Fitting a nanobody to a helical site on a HAD family hydrolase

How does a binder grip a surface where acidic, basic and oily side chains lie side by side? Covering the oily ones is favorable, but burying a charge without a partner is costly. A largely helical site on a HAD family hydrolase from Bacillales poses this problem. All structures and binding effects here are computed, not measured.

Target: MAINAIFFDLDDTLHDHLYPFSKAFKDSFPALSQQMDVESLYKKFRDFSDLLWKKYSNQELTLEELRIARIVMALEYFQKGITNEQASEFQAQYELNLDQLQLFADVPELINALKAMGKLVGIITNGPVQHQSNKIHSLDLTSYVSRDHIFISDEVGVAKPNKQIFHHVAKQVNMLPSEMLYIGDSWPNDVVAPMEAGWKAIWYNHRKRLPDTPHKPLEVINDLLSIIDIVDKEK

Starting nanobody: QLQLVESGGGLVQAGGSMRLSCAASGFTSADALGWHRQAPGKQRELVAKIYDEKTRQDDSVKGRFTISRDNTKNTVYLQMNSLKVEDTAVYYCAASILTLLGALRYWGQGTQVTVSS

Folding the sequences together gives this model.
């Protein structure tokens, strides 16, 4: 069974989605960063951002108050305290790092190698059209991947882990599910869902997470360039 | 309408100077404005940024490039001095607006800067 199309997740697969936050946290609070799981802190930061954004949208606080409060509240959840001045410095670093979004170093070489092997390369990503399109443009991904092969869940009308998005994509590129390979970092979204749609999957497990079902992806990798050899052998 | 329009690029001799301008319509002083550049075969990289009243330059241009902002004209400038051949790139004006999901980044069309030896 030949692999003829390779589709990638975007966030945490082609670029480090956590990096803007994790770098700002490490730089602003080096001692705390050695004591704490940064991914867990980021999840609470996002949770408090959601809560405060509703209040900001209702004009119950200013944007600057939101910028300060969300990191203070996230750290308080883990029983750590910082001053408002420390929170303000963290926020400034975080926003600087958001401007430096870059692909993982190996991604340009990987995509060019797969295309040189005659493979169709694409992207399936969950999220709002505006935000995901903005990231794709900012990362200059349309220099590597045709826009016709980029599928954003809110544009399609269905999202991972619903297997219908994989059926839709295979149909759009006129290929059988058995010709399709999906690569991503999320076990339920990027391994389970595409496999249940009849695709092959590679788990890019650079976050060192544990699988929570007995599914067997084609490979589990932590080095993106190994995909080239795997695809070559799966002729 | 949010819009970024660069001007001021072109050919310049090594050791020379050049000033880039960017009209940044629809952005506020709370939004980050800056300059990025992209050399052939490389990813786009940050050159300089102005956020609130703070500026930051990449180490490779520190001491040579200065970013400034005129809020009354909604314009951001990049003054480039002591130019090197390695500074040859397309220069993009950029803006970032904070959102719930992170930031939305906006780009101009770019202006070519070519430094000849």
């Amino acid at each position: 069974m030949a692999i003829n199309a390779i589709f990638f997740d975007l966030d945490d697969t082609l670029h480090d989605h956590l990096y803007p936050f994790s770098k700002a946290f490490k730089d602003s609070f080096p001692a705390l960063s050695q004591q704490m799981d940064v991914e867990s802190l980021y999840k609470k930061f996002r949770d408090f951002s959601d809560l405060l954004w509703k209040k900001y949208s209702n004009q119950e606080l200013t944007l600057e108050e939101l910028r300060i409060a969300r990191i203070v509240m996230a750290l308080e959840y883990f029983q750590k305290g910082i001053t408002n001045e420390q929170a303000s410095e963290f926020q400034a670093q975080y926003e600087l790092n958001l401007d430096q979004l870059q692909l993982f170093a190996d991604v340009p070489e990987l995509i060019n190698a797969l295309k040189a092997m005659g493979k169709l390369v694409g992207i399936i990503t969950n999220g709002p059209v505006q935000h995901q399109s903005n990231k794709i443009h900012s990362l200059d991904l349309t220099s590597y991947v045709s826009r016709d092969h980029i599928f954003i869940s809110d544009e399609v009308g269905v999202a991972k882990p619903n297997k219908q998005i994989f059926h839709h994509v295979a149909k759009q590129v006129n290929m059988l599910p058995s010709e399709m390979l999906y690569i991503g970092d999320s076990w339920p979204n990027d391994v389970v869902a595409p496999m249940e749609a009849g695709w092959k999957a590679i788990w890019y497990n650079h976050r060192k997470r544990l699988p929570d079902t007995p599914h067997k992806p084609l490979e589990v990798i932590n080095d993106l360039l190994s995909i080239i050899d795997i695809v070559d052998k799966e002729k | 309408q949010l819009q970024l329009v660069e001007s001021g690029g072109g050919l310049v001799q090594a050791g020379g100077s050049m000033r880039l301008s960017c009209a940044a319509s629809g952005f506020t002083s709370a939004d980050a404005l800056g300059w990025h550049r992209q050399a052939p075969g490389k990813q786009r990289e940050l050159v300089a940024k102005i956020y609130d009243e703070k500026t930051r330059q990449d180490d490779s241009v520190k001491g040579r490039f200065t970013i400034s902002r005129d809020n009354t004209k909604n314009t951001v400038y990049l003054q480039m001095n002591s130019l090197k051949v390695e500074d040859t790139a397309v220069y993009y004006c950029a803006a970032s607006i904070l959102t719930l999901l992170g930031a939305l980044r906006y780009w101009g069309q770019g202006t070519q800067v070519t430094v000849s030896s």

Numbering runs sequentially along each chain, without an antibody scheme. Each mutant is made from the best design so far, called the parent.

Q: Binder Lys49, in CDR2, lies against target Leu96 and forms a salt bridge with Asp99. Binder Leu104, in CDR3, rests on target Gln130, His131 and Asn134. What follows from changing Lys49 to Leu and Leu104 to Thr?

A: Predicted affinity decreases sharply, and the parent stays. No reliable complex emerges, so we can only suspect the lost charge pair, the smaller hydrophobic surface at 104, or both.

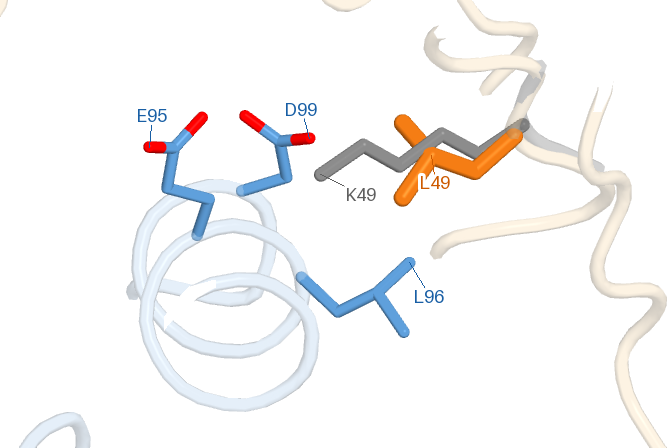
Lys49 to Leu, overlaid on the parent's pose near target Leu96 and Asp99, with the old side chain gray, the new orange and target residues blue. In every panel, a dashed line is a polar contact in that particular model; a bond that most other predictions lack is treated as absent in the text.

Q: In CDR2, Tyr51 touches target Ala92 and hydrogen-bonds to Glu95, while Lys54 pairs with target Glu89. What about Tyr51 to Arg with Lys54 to Asn?

A: The pair is predicted to be tolerated, without displacing the parent. Arg51 forms a salt bridge with target Glu95 but approaches the positive Arg67, and Asn54 holds no lasting contact. Gains and losses plausibly cancel.

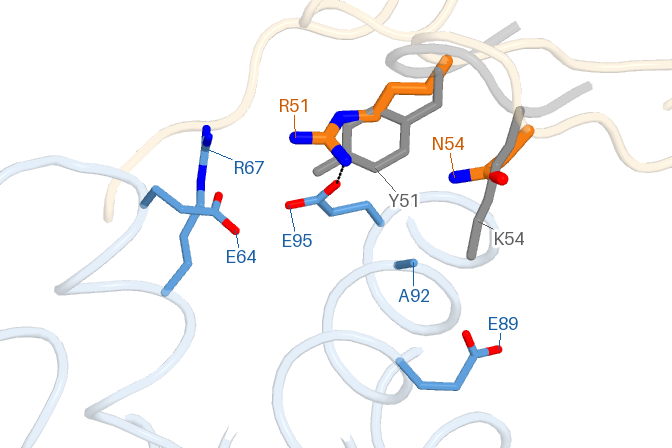
Tyr51 to Arg and Lys54 to Asn, with target Arg67, Glu89 and Glu95.

Q: Ala30 in CDR1 grazes target Arg67, and Thr99 in CDR3 hydrogen-bonds to target His131. How do Ala30 to Glu and Thr99 to Trp fare?

A: They are predicted to be severely damaging and are dropped. The binding geometry is uncertain, though the bulky indole may not fit where threonine sits.

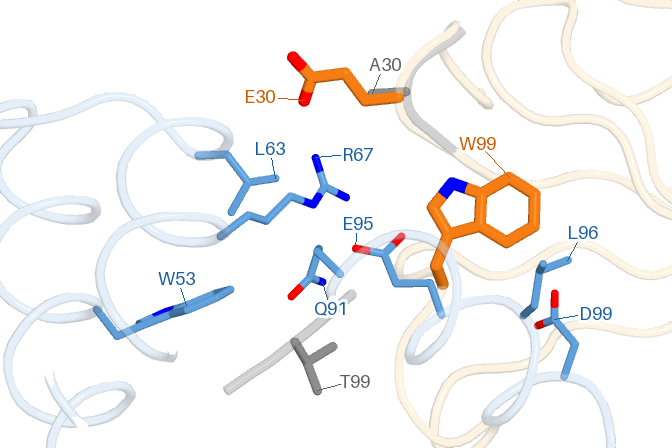
Ala30 to Glu and Thr99 to Trp, overlaid on the parent's pose near target Trp53, Leu63 and Arg67.

Q: In CDR3, binder Leu98 leans on target Arg67, and binder Leu101 on target Pro128 and His131. What happens with Leu98 to Glu and Leu101 to Tyr?

A: Predicted affinity increases greatly, and this mutant becomes the parent. Glu98 forms salt bridges with target Arg67 and Arg70 and a hydrogen bond with Gln91, despite the nearby Glu95. Tyr101 keeps leucine's partners. Matching the arginines with an acid is the likeliest explanation, although neither change is tested alone.

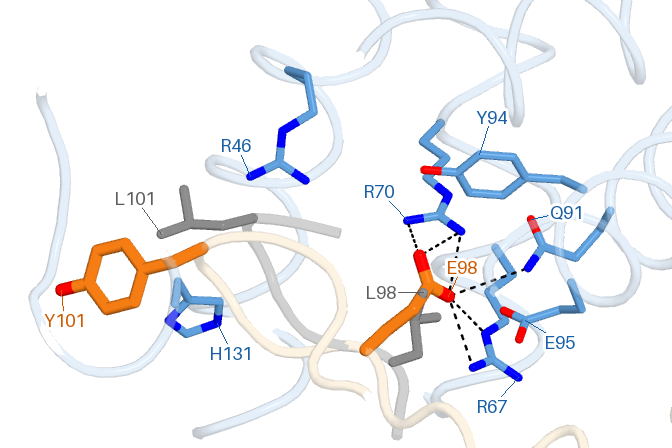
Leu98 to Glu and Leu101 to Tyr, with target Arg67, Arg70, Gln91 and His131.

Q: Binder Tyr51 now hydrogen-bonds to target Arg67 and covers Ala92, Glu95 and Leu96. Binder Thr99 still bonds to target His131. What of Tyr51 to His and Thr99 to Ser?

A: This is expected to be a much weaker binder, so the parent remains. Both replacements are smaller and may sacrifice packing, but there is no dependable structure to check.

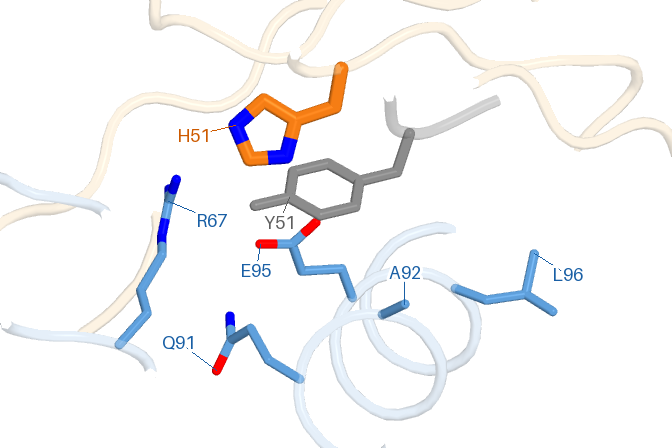
Tyr51 to His, with target Arg67, Ala92 and Glu95.

Q: The backbone of binder Ala30 bonds to target Arg67, while binder Leu104 covers target Gln130, His131 and Asn134. Suppose we change Ala30 to Gln and Leu104 to Asn?

A: The changes are expected to reduce affinity greatly and are discarded. Gln30 keeps the backbone bond and reaches target Leu63. Asn104 hydrogen-bonds to target His131, which binder Thr99 lets go. The new bond may be poor compensation for that loss and for leucine's packing.

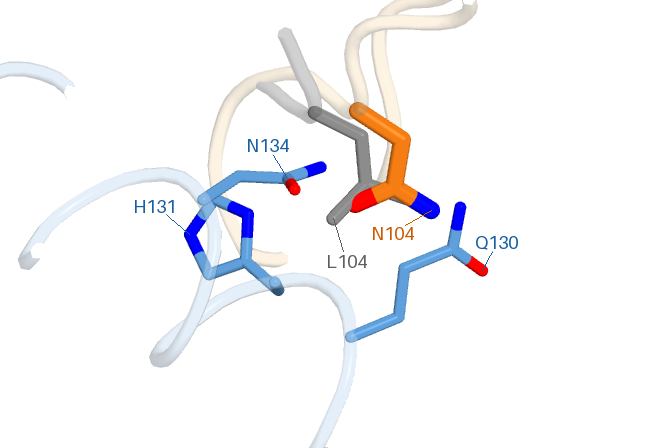
Leu104 to Asn, with target Gln130, His131 and Asn134.

Q: Binder Tyr51 bonds to target Arg67. Arg56, also in CDR2, bonds to target Gln93 and Asn97 and touches Leu96. What do Tyr51 to Lys and Arg56 to Asn do?

A: They are expected to enhance affinity, and both carry forward. Lys51 retains tyrosine's packing and adds a salt bridge to target Glu95, while Asn56 still reaches target Leu96 and Asn97. Lysine may suit this spot because it finds the acid without the repulsion that arginine meets.

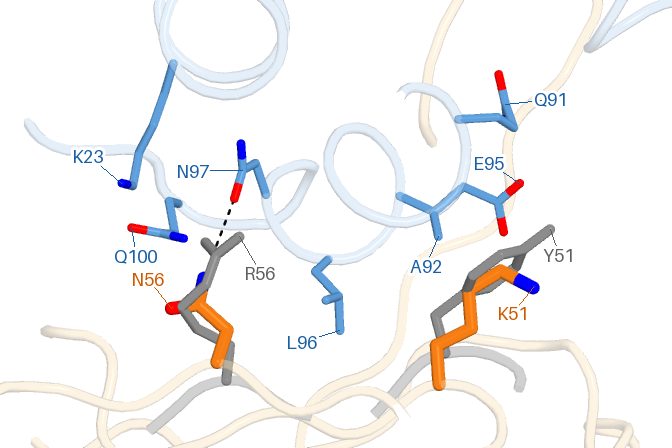
Tyr51 to Lys and Arg56 to Asn, with target Glu95, Leu96 and Asn97.

Q: Binder Lys49 still pairs with target Asp99, and binder Thr99 with target His131. What comes of Lys49 to Ile and Thr99 to Leu?

A: Predicted affinity decreases steeply, leaving the parent in place. The mutant cannot be placed with confidence. Neither new side chain can hydrogen-bond, which may leave polar target groups unsatisfied.

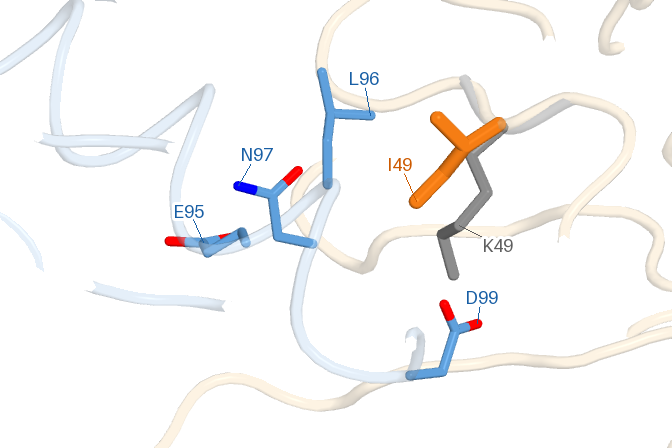
Lys49 to Ile, overlaid on the parent's pose near target Leu96 and Asp99.

Q: Ala32 in CDR1 only brushes target Glu95 and Leu96, and binder Lys49 holds its salt bridge to target Asp99. How about Ala32 to Val with Lys49 to Asn?

A: The combination is predicted to be advantageous and becomes the parent. Val32 settles against target Glu95, Leu96 and Asp99. Asn49 hydrogen-bonds to target Asp99 and the Leu96 backbone. Either change could supply the gain, but position 49 apparently can do without a charge.

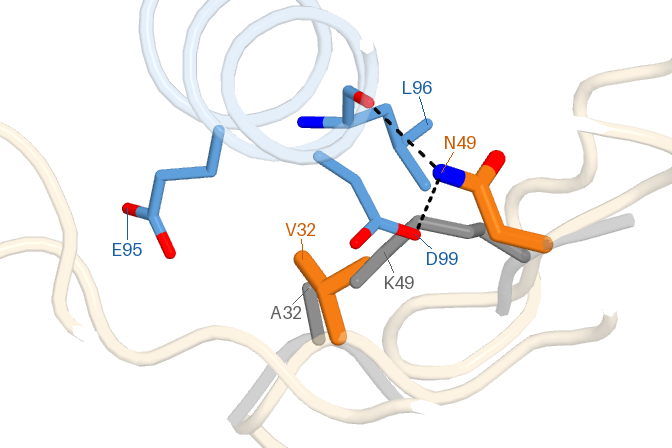
Ala32 to Val and Lys49 to Asn, with target Glu95, Leu96 and Asp99.

Q: Ile50 in CDR2 scarcely reaches target Leu96, while Leu100 in CDR3 sits on target Trp53 and Leu66. What results from Ile50 to Met and Leu100 to Ala?

A: Predicted affinity is about unchanged, and the parent is kept. Met50 remains marginal and Ala100 still meets target Trp53, suggesting that the Leu66 contact matters little.

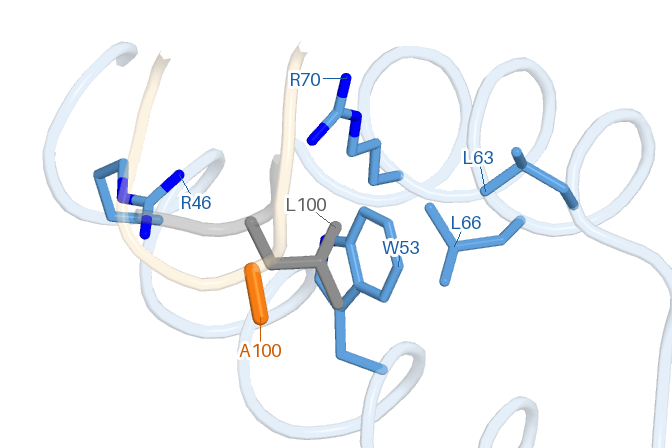
Leu100 to Ala, with target Trp53 and Leu66.

Q: Binder Glu98 engages target Arg67, Arg70 and Gln91, and binder Tyr101 lies on target Pro128 and His131. Where do Glu98 to Asp and Tyr101 to Met lead?

A: They are predicted to be tolerated, but are not adopted. Asp98 gives up the salt bridge to target Arg67 while holding Arg70 and Gln91. Met101 touches target Trp53 and His131, and its backbone bonds to target Arg46. A shorter acid seems adequate in this pairing.

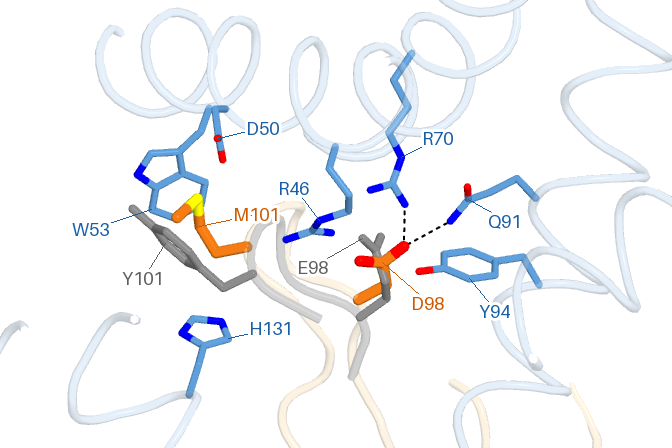
Glu98 to Asp and Tyr101 to Met, with target Trp53, Arg70, Gln91 and His131.

Q: Binder Ile50 skims target Leu96, and Gly102 in CDR3 skims target His131. What should we expect from Ile50 to Leu and Gly102 to Asn?

A: The mutant is expected to be a weaker binder and is set aside. Leu50 stays peripheral, while Asn102 bonds to the backbone of target His131. Nearby loop contacts rearrange, with target Leu66 and Pro128 released, so glycine may permit a loop shape that asparagine disturbs.

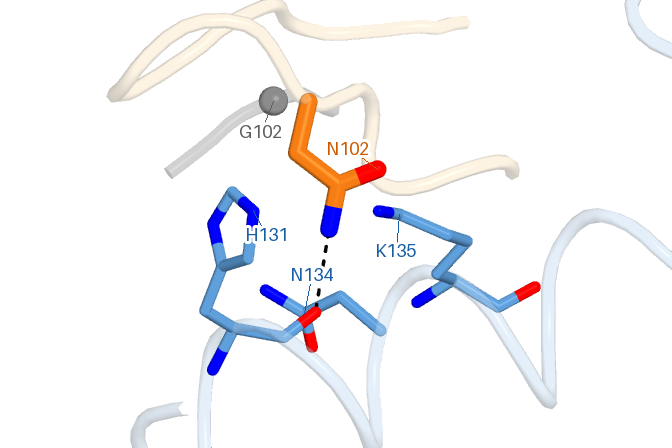
Gly102 to Asn, with target His131 and Asn134.

Q: Ser96 in CDR3 makes slight contact with target Glu95 and Asp99, and binder Tyr101 covers target Pro128 and His131. What about Ser96 to Lys and Tyr101 to Leu?

A: Together they are predicted to be highly damaging, and the parent stands. Lys96 gains a salt bridge to target Asp99, but the nanobody shifts and its Val32 and His36 lose that residue. Binder Leu101 merely grazes target Gln130. The new charge pair probably cannot repay the disrupted fit.

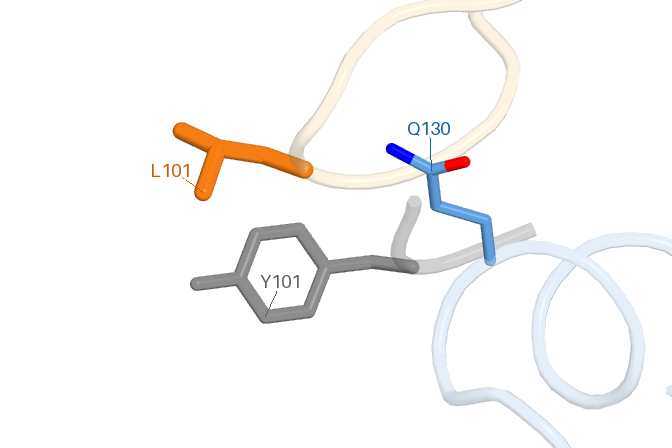
Tyr101 to Leu near target Gln130, with the parent overlaid on the mutant's pose.

Q: Binder Glu98 bridges target Arg67 and Arg70, and binder Thr99 bonds to target His131. How do Glu98 to Leu and Thr99 to Val compare?

A: Predicted affinity decreases greatly, so neither is retained. Binder Leu98 touches target Arg67 and Glu95 without salt bridges, and Val99 leaves target His131. Valine resembles threonine in shape but lacks its hydroxyl, so lost polar bonds at either position could be responsible.

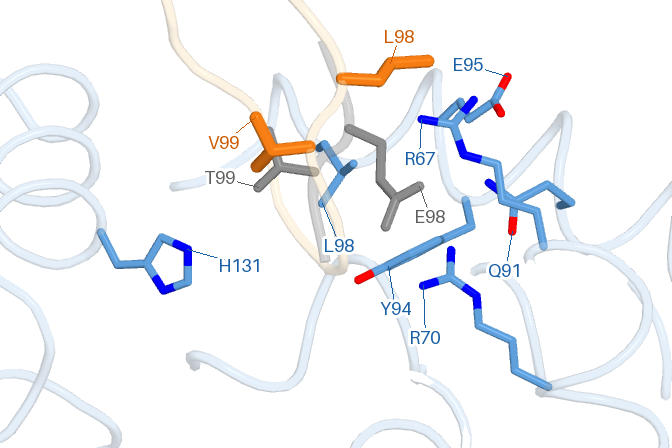
Glu98 to Leu and Thr99 to Val, with target Arg67, Arg70 and His131.

Q: Binder Gly102 lightly contacts target His131, and binder Leu104 nestles against target Gln130, His131 and Asn134. What follows from Gly102 to Met and Leu104 to Tyr?

A: They are expected to reduce affinity severely, and the parent continues. Added bulk may crowd the loop against this helix, though no trustworthy pose is available to show it.

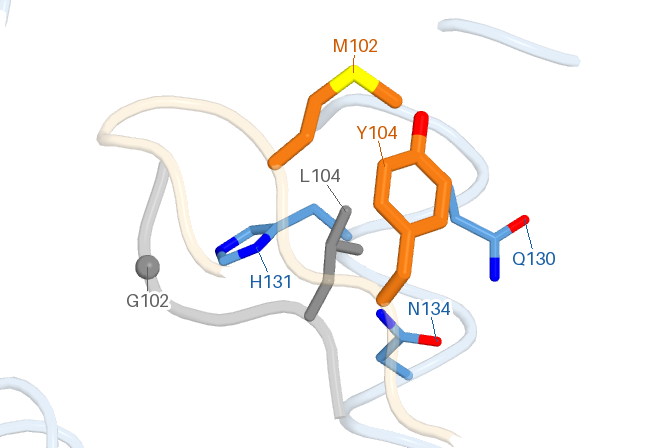
Gly102 to Met and Leu104 to Tyr, with target Gln130, His131 and Asn134.

Q: Binder Lys51 pairs with target Glu95, and binder Glu98 with target Arg67 and Arg70. What happens with Lys51 to Tyr and Glu98 to Leu?

A: A far weaker binder is expected, and the changes are dropped. Tyr51 regains its hydrogen bond to target Arg67 and binder Leu98 rests against target Arg67 and Glu95, but both positions lose their salt bridges. Packing apparently cannot replace charge pairing here.

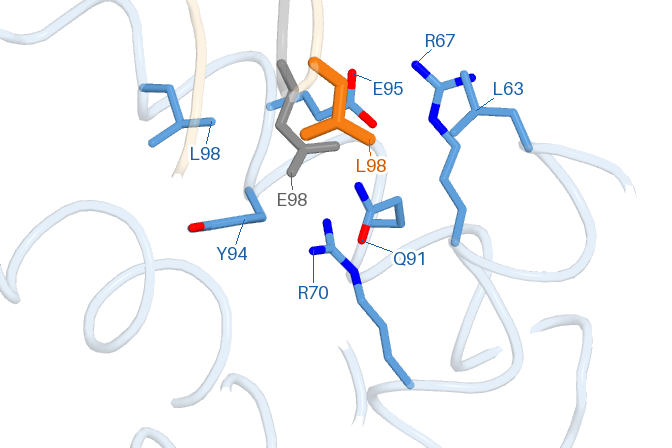
Glu98 to Leu, with target Arg67, Arg70 and Glu95.

The best design overall carries Val32, Asn49, Lys51, Asn56, Glu98 and Tyr101, and is expected to be a much stronger binder than the start.

Final nanobody: QLQLVESGGGLVQAGGSMRLSCAASGFTSADVLGWHRQAPGKQRELVANIKDEKTNQDDSVKGRFTISRDNTKNTVYLQMNSLKVEDTAVYYCAASIETLYGALRYWGQGTQVTVSS

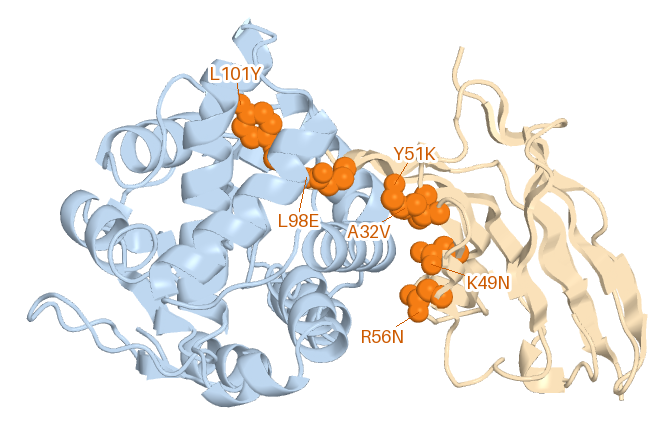
The final complex, with the target pale blue, the binder pale orange and side chains that differ from the start as orange spheres.

What, then, does this target want? Because the changes come in pairs, lessons about single positions are inferences. The predictions favor an acid at binder position 98, facing target Arg67 and Arg70, and lysine at binder 51, facing target Glu95. Around target Leu96 and Asp99, they favor a hydrogen-bonding side chain at binder 49, accompanied by valine at 32 and asparagine at 56. Near target His131, they favor binder Thr99, Gly102 and Leu104, with tyrosine or perhaps methionine at 101, while position 100 seems to accept a smaller residue. Framework His36, Gln43, Arg44 and Trp107, along with Arg105 in CDR3, add hydrogen bonds whose importance is untested.

The predictions disfavor oily replacements at binder 49, 98 and 99, added bulk at 102, and polar or aromatic substitutes at 104. They also caution against any new contact that comes at the cost of its neighbors' fit.